Biochemist: What surface does this 65-residue minibinder cover? Its target is a putative pyridoxamine 5'-phosphate oxidase domain protein from Hyphomicrobiales.

The target: MTDGGNPASDQDGSAPSNRSAHDLLPSDLVALAQGGVSVVIGCCDRHGNPLSGIGLGARIDPAGCIRVFAKRATNAPLLAAIAEGARVAVTFSRAIDHASFQVKAHGAGVRDADPGDHPEILRQCMVFRDELIEIGLPPQVANSWVNADMADVVAISFRPCQAFMQTPGPGAGAPVSVP

The starting binder: MRIFGYGFIFINDGDIRFVVVVIVDDNNDIKLVVFPIDEDDEEEIREELAEDREEVARRLLDRYS

Structure prediction before any mutation:
Amino acid sequence: MTDGGNPASDQDGSAPSNRSAHDLLPSDLVALAQGGVSVVIGCCDRHGNPLSGIGLGARIDPAGCIRVFAKRATNAPLLAAIAEGARVAVTFSRAIDHASFQVKAHGAGVRDADPGDHPEILRQCMVFRDELIEIGLPPQVANSWVNADMADVVAISFRPCQAFMQTPGPGAGAPVSVP
Amino acid sequence: MRIFGYGFIFINDGDIRFVVVVIVDDNNDIKLVVFPIDEDDEEEIREELAEDREEVARRLLDRYS
């Protein structure tokens, strides 16, 4: 309820506020993130050591919150750092053409994935698996990339503060533009 | 170890920069190999990825391994 009362550091602007994803991402990137793409999650622990993990997909709700899905068992150090308040980066990359972008957030919540999300997680996993096979991964490898017990899946939930294009070539790393 | 440049993903956060390379090891397991990079490296890598992702992955693994 209270706003903390002292805004002495707000004017620095060094850390943009978390926002609605729909304010940062045009509709084609919102669709890309939910299209069955590679999801890599990154953060740093409190000592500055990088941590990374593979996600299974993402949903962006109408309110602009992003939920990134990941296996708990294979991402434990990453999830622990996030639960302790680490800033997060999530990179979305389409397998067939490497169209890519990254979102950043000052923090995220971690909780069990809602069972209502399971069908969409599975749909995205199947799309990504099929695209990996199409670009040349052996089916065994593609299956292992997306294989998950739904009971082991968590949602990493956040409102992003920044978004950057990561598609290889000119413009990589530039902030995303919303018309 | 087989190098597959399927997932060049740049993660940067303030002064901390790294790139993730996806490899498939001899057991057919997918691994994420993480390389710290500087600003000049990031720019060079971005420009080269448009040409040959697997060659860029090989160069990174050779440089930082």
């Amino acid at each position: 309820m209270t706003d903390g009362g002292n805004p002495a550091s707000d004017q620095d602007g060094s850390a943009p506020s978390n926002r609605s994803a729909h304010d940062l991402l045009p509709s084609d990137l919102v669709a890309l993130a939910q299209g069955g793409v590679s999801v890599v999650i990154g953060c740093c622990d409190r000592h500055g050591n990088p941590l990374s993990g593979i996600g299974l997909g993402a949903r962006i709700d109408p309110a602009g919150c992003i939920r990134v899905f990941a296996k708990r068992a294979t991402n434990a150090p990453l999830l622990a750092a996030i639960a302790e308040g680490a800033r997060v980066a999530v990179t979305f990359s389409r397998a067939i053409d490497h169209a890519s972008f990254q979102v950043k957030a000052h923090g995220a919540g971690v909780r069990d994935a809602d069972p209502g999300d399971h069908p969409e997680i599975l749909r995205q996993c199947m799309v990504f698996r099929d695209e990996l096979i199409e670009i040349g991964l052996p089916p065994q490898v593609a299956n292992s990339w997306v294989n998950a017990d739904m009971a082991d899946v968590v949602a990493i939930s956040f409102r992003p503060c920044q978004a950057f294009m990561q598609t290889p070539g000119p413009g990589a790393g530039a902030p995303v533009s919303v018309p | 170890m087989r190098i597959f440049g399927y997932g060049f993903i740049f993660i940067n956060d303030g002064d901390i920069r790294f790139v993730v390379v996806v490899i498939v090891d001899d057991n057919n397991d997918i691994k994420l190999v993480v390389f710290p990079i500087d600003e000049d490296d990031e720019e060079e890598i971005r420009e080269e990825l448009a040409e040959d992702r697997e060659e860029v992955a090989r160069r990174l693994l050779d440089r930082y391994s």

Structural biologist: It covers a stretch of the target's strands, with neighbouring helices and loops. Every structure and binding effect we discuss is computed, not measured. Each candidate carries substitutions in the binder and is compared with the parent, the best design so far.

Biochemist: Is F18L/L32F/R53E a predicted upgrade or downgrade?

Structural biologist: A downgrade. In the parent, Phe18 rests on the target's Pro50, Leu32 lies against its Gly53 and Ile54, and Arg53 hydrogen-bonds to its His98. The candidate has no reliable pose, so I can't tell whether altered packing or the reversed charge is responsible.

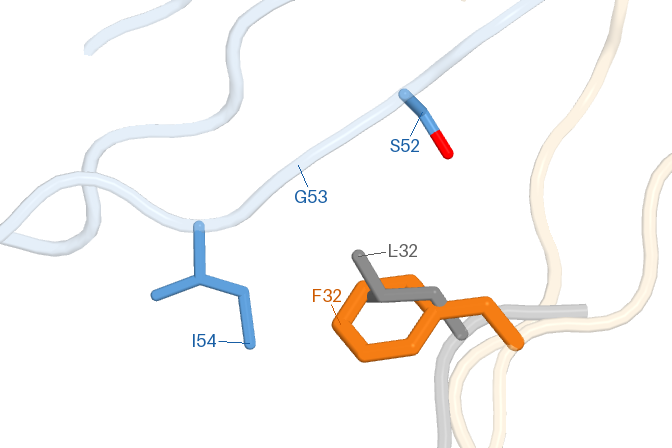
L32F near the target's Ser52, Gly53 and Ile54, with the candidate overlaid on the parent's pose, the old side chain gray, the new one orange and target residues blue. Each close-up shows one of several predicted models, with close polar atoms joined by dashes; the text counts only contacts that most of the models share.

Biochemist: Would F4I/Y6H/F10T change predicted binding?

Structural biologist: Yes, it strengthens, and this becomes the parent. Phe4 has no consistent contact, whereas Ile4 nestles against the target's Leu132 and Trp145. Tyr6 only grazes the target, but His6 hydrogen-bonds to its Ser93 and Gln166 and touches its Pro168. Position 10's backbone hydrogen bond moves from the target's Gln102 to Lys104. Smaller side chains may seat this first strand better, though none earns individual credit.

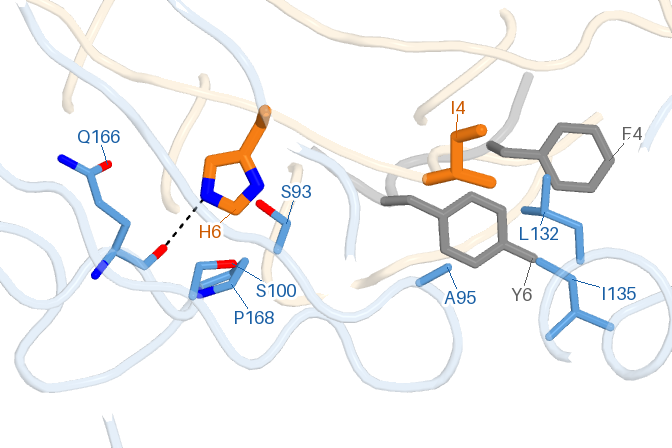
Y6H and F4I near the target's Ser93, Leu132, Gln166 and Pro168, with the old binder overlaid on the new pose.

Biochemist: True or false: I11F/I45V/A50E is predicted to favor binding.

Structural biologist: True, by a wide margin, so we carry it forward. Ile11 touches the target's Cys43 and Cys44; Phe11 also reaches its Arg87, Val88 and Ala89, suggesting that a broad ring suits this patch. Glu50 keeps alanine's contact with the target's Pro168 and adds Gly169. Position 45 has no lasting contact either way.

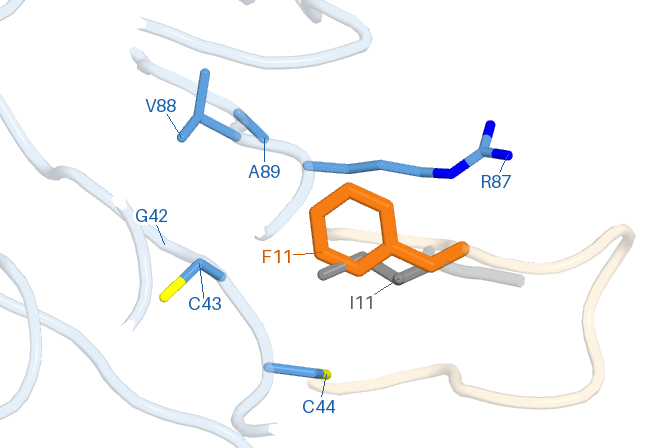
I11F beside the target's Cys43, Cys44, Arg87, Val88 and Ala89.

Biochemist: Do the predictions make I16V/L49N/E50L a step up or down?

Structural biologist: A long step down. Val16 keeps the target's Cys44 and adds Gly48. But polar Asn49 only brushes the target's Pro168, where Leu49 sits snugly, and position 50 trades that proline and Gly169 for His98. Loosening the binder helix's hold on this loop may be the cost.

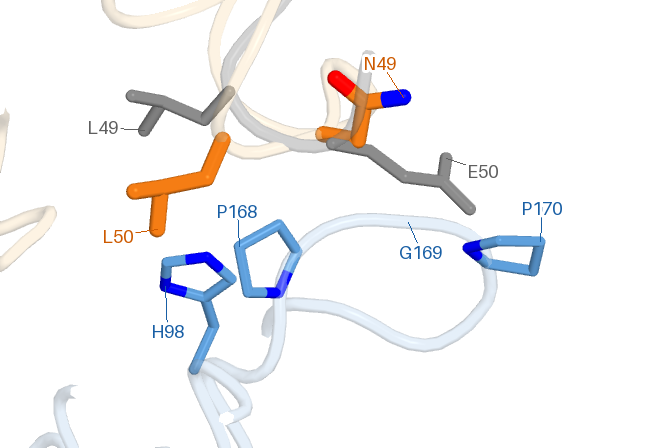
E50L and L49N near the target's His98, Pro168 and Gly169.

Biochemist: Should V24M/I30T/E50D bind any differently?

Structural biologist: Yes, far more weakly in the prediction. Met24 extends valine's reach to the target's Leu132 and Trp145. However, Ile30's contacts with the target's Val141 and Trp145 give way to Thr30 touching Ile54, and the shorter Asp50 loses the target's Gly169. Threonine may be too polar for that helical face.

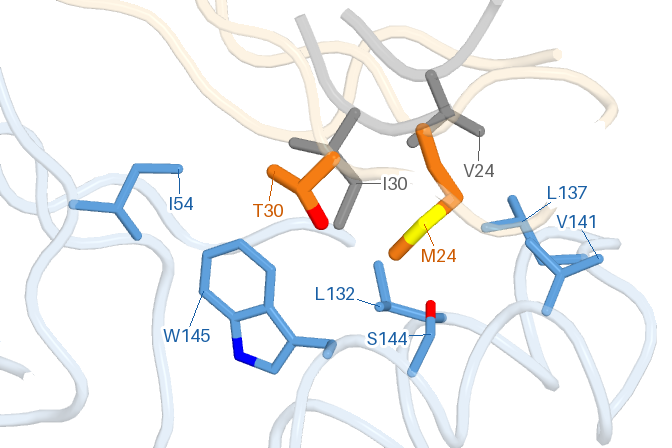
V24M and I30T near the target's Ile54, Leu132, Val141 and Trp145.

Biochemist: True or false: H6Y/F8N/V22M should help binding.

Structural biologist: False; predicted binding suffers badly, and the pose shifts. Tyr6 makes a backbone hydrogen bond to the target's Ser93 but loses histidine's hold on Gln166 and Pro168. Asn8 adds a bond to the target's Gln102 while giving up Gln166. Met22 spreads from the target's Ile54 to Ser38 and Val40, apparently without compensating.

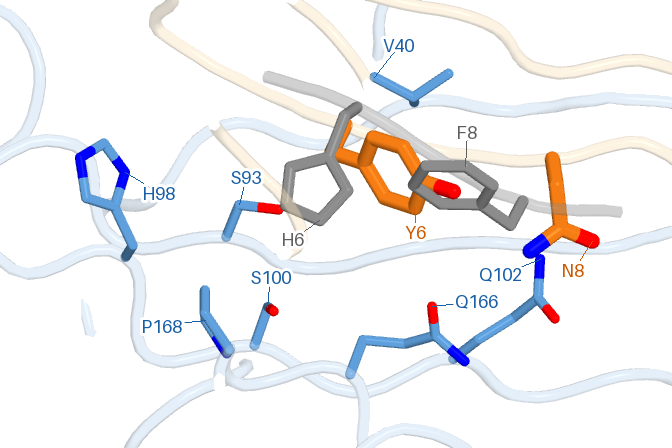
H6Y and F8N near the target's Ser93, Gln102, Gln166 and Pro168.

Biochemist: Is I4V/L32S/L49F a modelled gain or loss?

Structural biologist: A loss. Val4 picks up the target's Phe128 but lets go of Trp145 and a backbone bond to Ser38. Ser32 hydrogen-bonds to the target's Ser52 yet drops leucine's contact with Gly53, and Phe49 leaves the target's Pro168. All three leucine or isoleucine side chains may simply fit better.

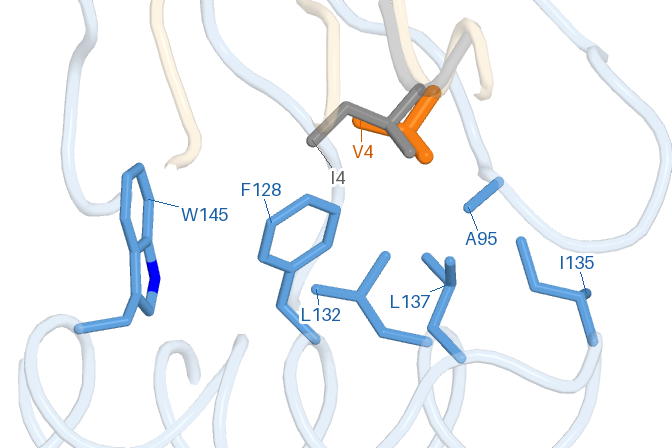
I4V near the target's Phe128, Leu132 and Trp145.

Biochemist: Would F8V/V20A/V56T alter predicted binding?

Structural biologist: Yes, it is stronger, giving us a new parent. Val8 keeps the backbone hydrogen bonds to the target's Gln102 and Gln166, so the ring seems dispensable. Ala20 merely skims the target's Val40 and Ser52, which Val20 presses against, and position 56 stays off the interface. The binder's Phe11 gains the target's Gly42, but the contacts don't really explain the improvement.

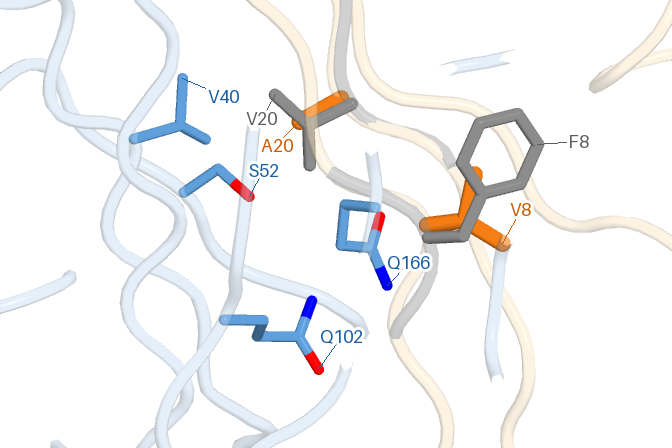
F8V and V20A near the target's Val40, Ser52, Gln102 and Gln166.

Biochemist: True or false: the predictions favor V22I/D38T/A57I.

Structural biologist: False; they disfavor it. Ile22 adds the target's Val40 to valine's contact with Ile54, while positions 38 and 57 have no stable contact before or after. Elsewhere, the binder's Arg2 loses the target's Ile135, and His6 loses its Gln166 and Pro168. Those indirect losses may matter more.

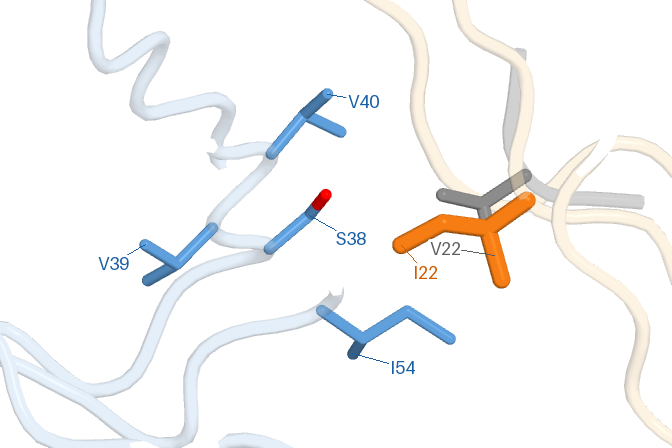
V22I beside the target's Val40 and Ile54.

Biochemist: Upgrade or downgrade in the model for G7T/F18L/N28H?

Structural biologist: A large downgrade, with no trustworthy pose. In the parent, Gly7 lightly touches the target's Thr91, Gln102 and Gln166, perhaps leaving little room for a side chain. Phe18 covers the target's Pro50, and Asn28 meets its Pro138 and Val141. F18L has now appeared in two unplaced candidates, though never alone.

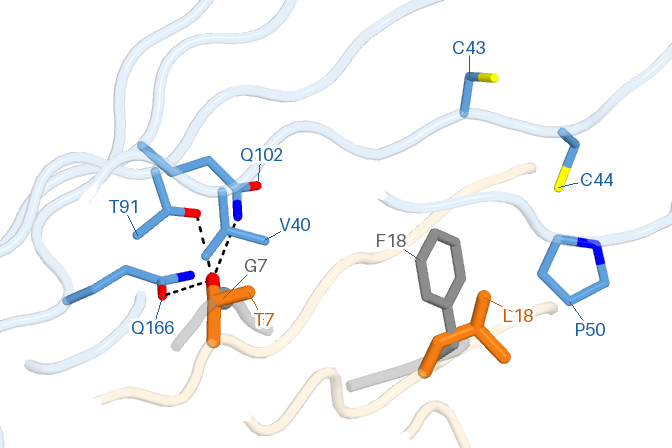
G7T and F18L near the target's Pro50, Thr91, Gln102 and Gln166.

Biochemist: Is H6S/T10D/L32S expected to bind differently?

Structural biologist: Yes, predicted binding is much weaker. Ser6 seems too short to replace histidine against the target's Gln166 and Pro168. Asp10 keeps the backbone bond to the target's Lys104 but loses threonine's additional hydrogen bond, and forms no salt bridge. Ser32 again bonds to the target's Ser52 and gives up Gly53.

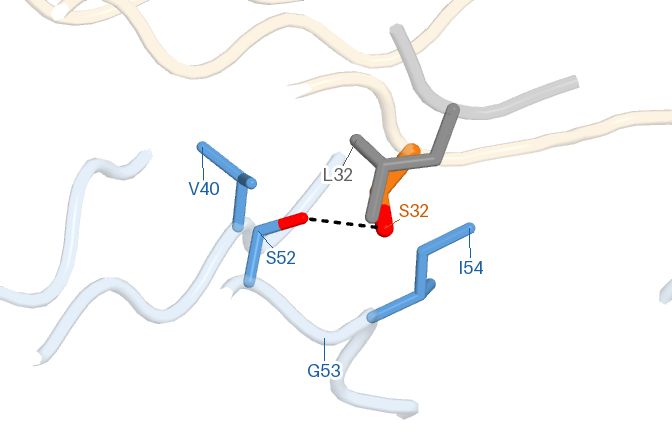
L32S beside the target's Ser52, Gly53 and Ile54.

Biochemist: True or false: N12D/D52A/A57I improves predicted binding.

Structural biologist: False; it falls sharply. Asp12 turns asparagine's hydrogen bond with the target's Arg87 into a salt bridge, but Ala52 cannot keep aspartate's hydrogen bond to the target's His98. Position 57 stays clear. The binder's Arg2 and His6 again lose contacts, and new ones from its Glu50 and Arg53 seem not to compensate.

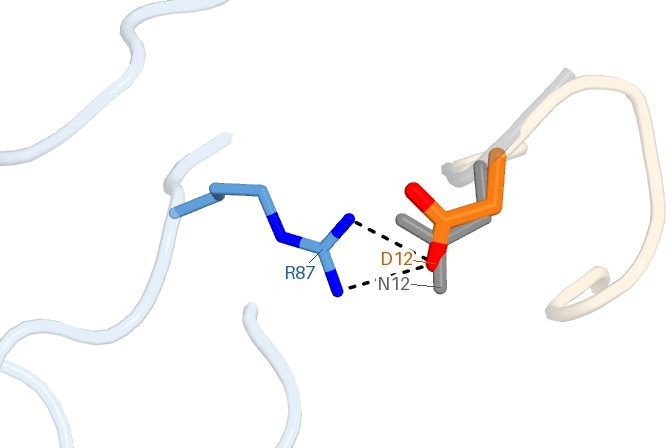
N12D beside the target's Arg87.

Biochemist: Where do the predictions put I4F/A20T/D52N, up or down?

Structural biologist: Far down. Phe4 gains the target's Ile135 and Leu137 but loses Phe128, and Thr20 fits against the target's Val40 more closely than alanine. Asn52 loses the target's His98, as Ala52 does, hinting that the carboxylate matters. The same Arg2 and His6 contacts also disappear from the binder.

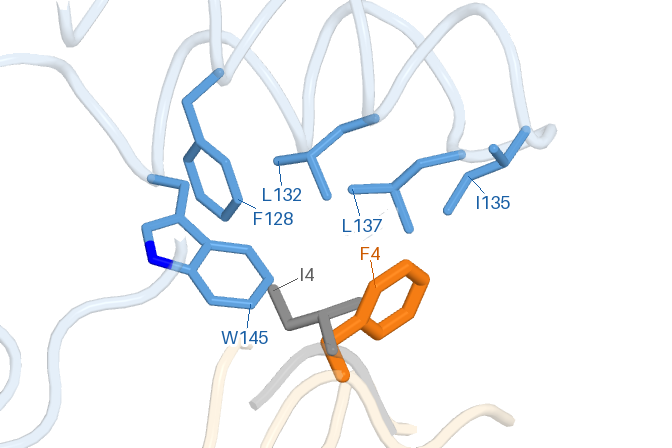
I4F near the target's Phe128, Leu132, Ile135, Leu137 and Trp145.

Biochemist: Would F11Y/I30L/V34D make a difference to predicted binding?

Structural biologist: Yes, it becomes far weaker, and the binder can't be placed with confidence. A hydroxyl might not fit Phe11's patch around the target's Cys43 and Ala89. Leucine reshapes Ile30's contact with the target's Val141 and Trp145, and aspartate puts charge where Val34 skirts its Pro50 and Ser52. Any could be responsible.

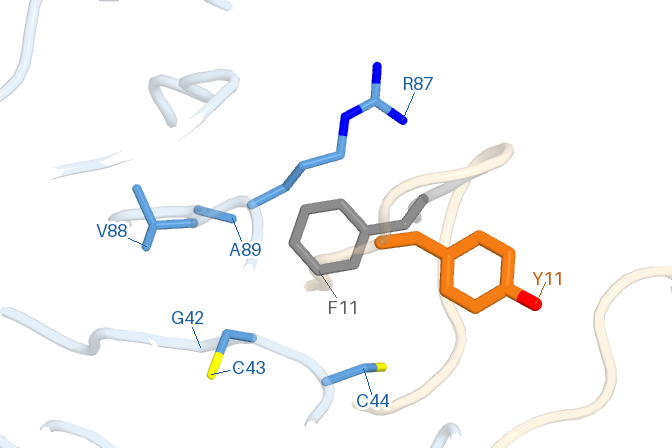
F11Y near the target's Cys43, Cys44, Arg87 and Ala89.

Biochemist: True or false: G5Y/H6Y/N12W should favor binding.

Structural biologist: False; the prediction is much poorer and offers no dependable pose. In the parent, Gly5 sits near the target's Ser38, Val40 and Ser93, His6 holds its Gln166 and Pro168, and Asn12 bonds to its Arg87. Three larger aromatics could crowd the strand, but that is an inference.

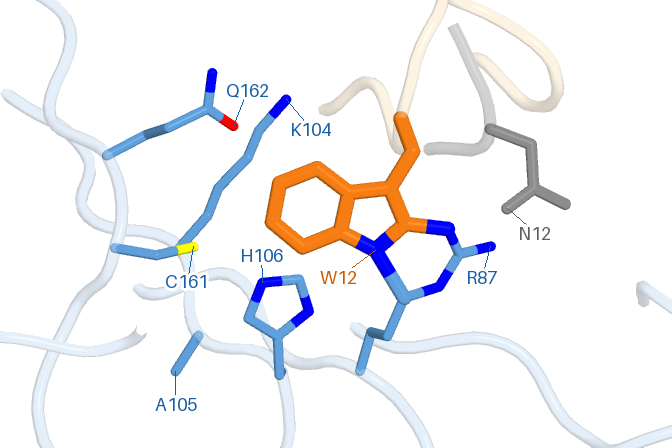
N12W near the target's Arg87, Lys104 and His106.

Biochemist: Which design comes out best?

Structural biologist: The one combining F4I/Y6H/F10T, I11F/I45V/A50E and F8V/V20A/V56T. It is predicted to bind far better than the start, with a confidently modelled interface.

Its sequence: MRIIGHGVITFNDGDIRFVAVVIVDDNNDIKLVVFPIDEDDEEEVREELEEDREETARRLLDRYS

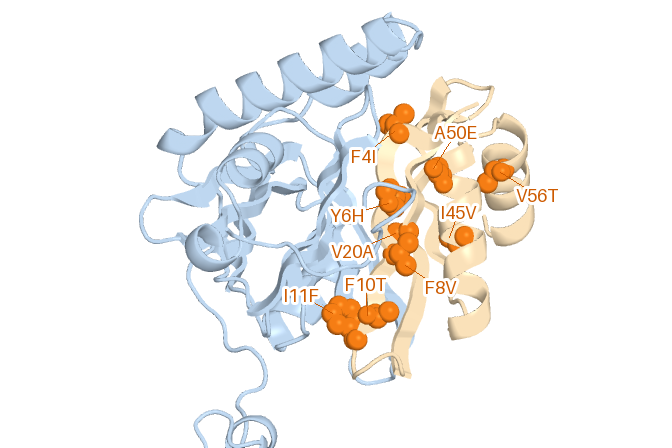
The final complex, with the target pale blue, the binder pale orange and side chains that differ from the start as orange spheres.

Biochemist: So what does this target want from a binder?

Structural biologist: The predictions favor a first strand that hydrogen-bonds through its backbone to the target's Gln102, Lys104 and Gln166, using compact Val8 and Thr10. Along that strand, they favor Ile4 against the target's Leu132 and Trp145, His6 at its Gln166 and Pro168, and Phe11 across its patch from Gly42 to Ala89.

On the other strands, they favor hydrophobic side chains: Phe18 on the target's Pro50, Leu32 at its Gly53 and Ile54, and Val24 and Ile30 against its Val141. Further along, the binder's Leu49 and Glu50 cover the target's Pro168, and Asp52 bonds to its His98.

They suggest avoiding side chains in place of the binder's Gly5 and Gly7, aromatics at 4, tyrosine or serine at 6, polar residues at 30, 32 and 49, and loss of the charge at 52. Since substitutions always come in threes here, each single-position preference remains an inference.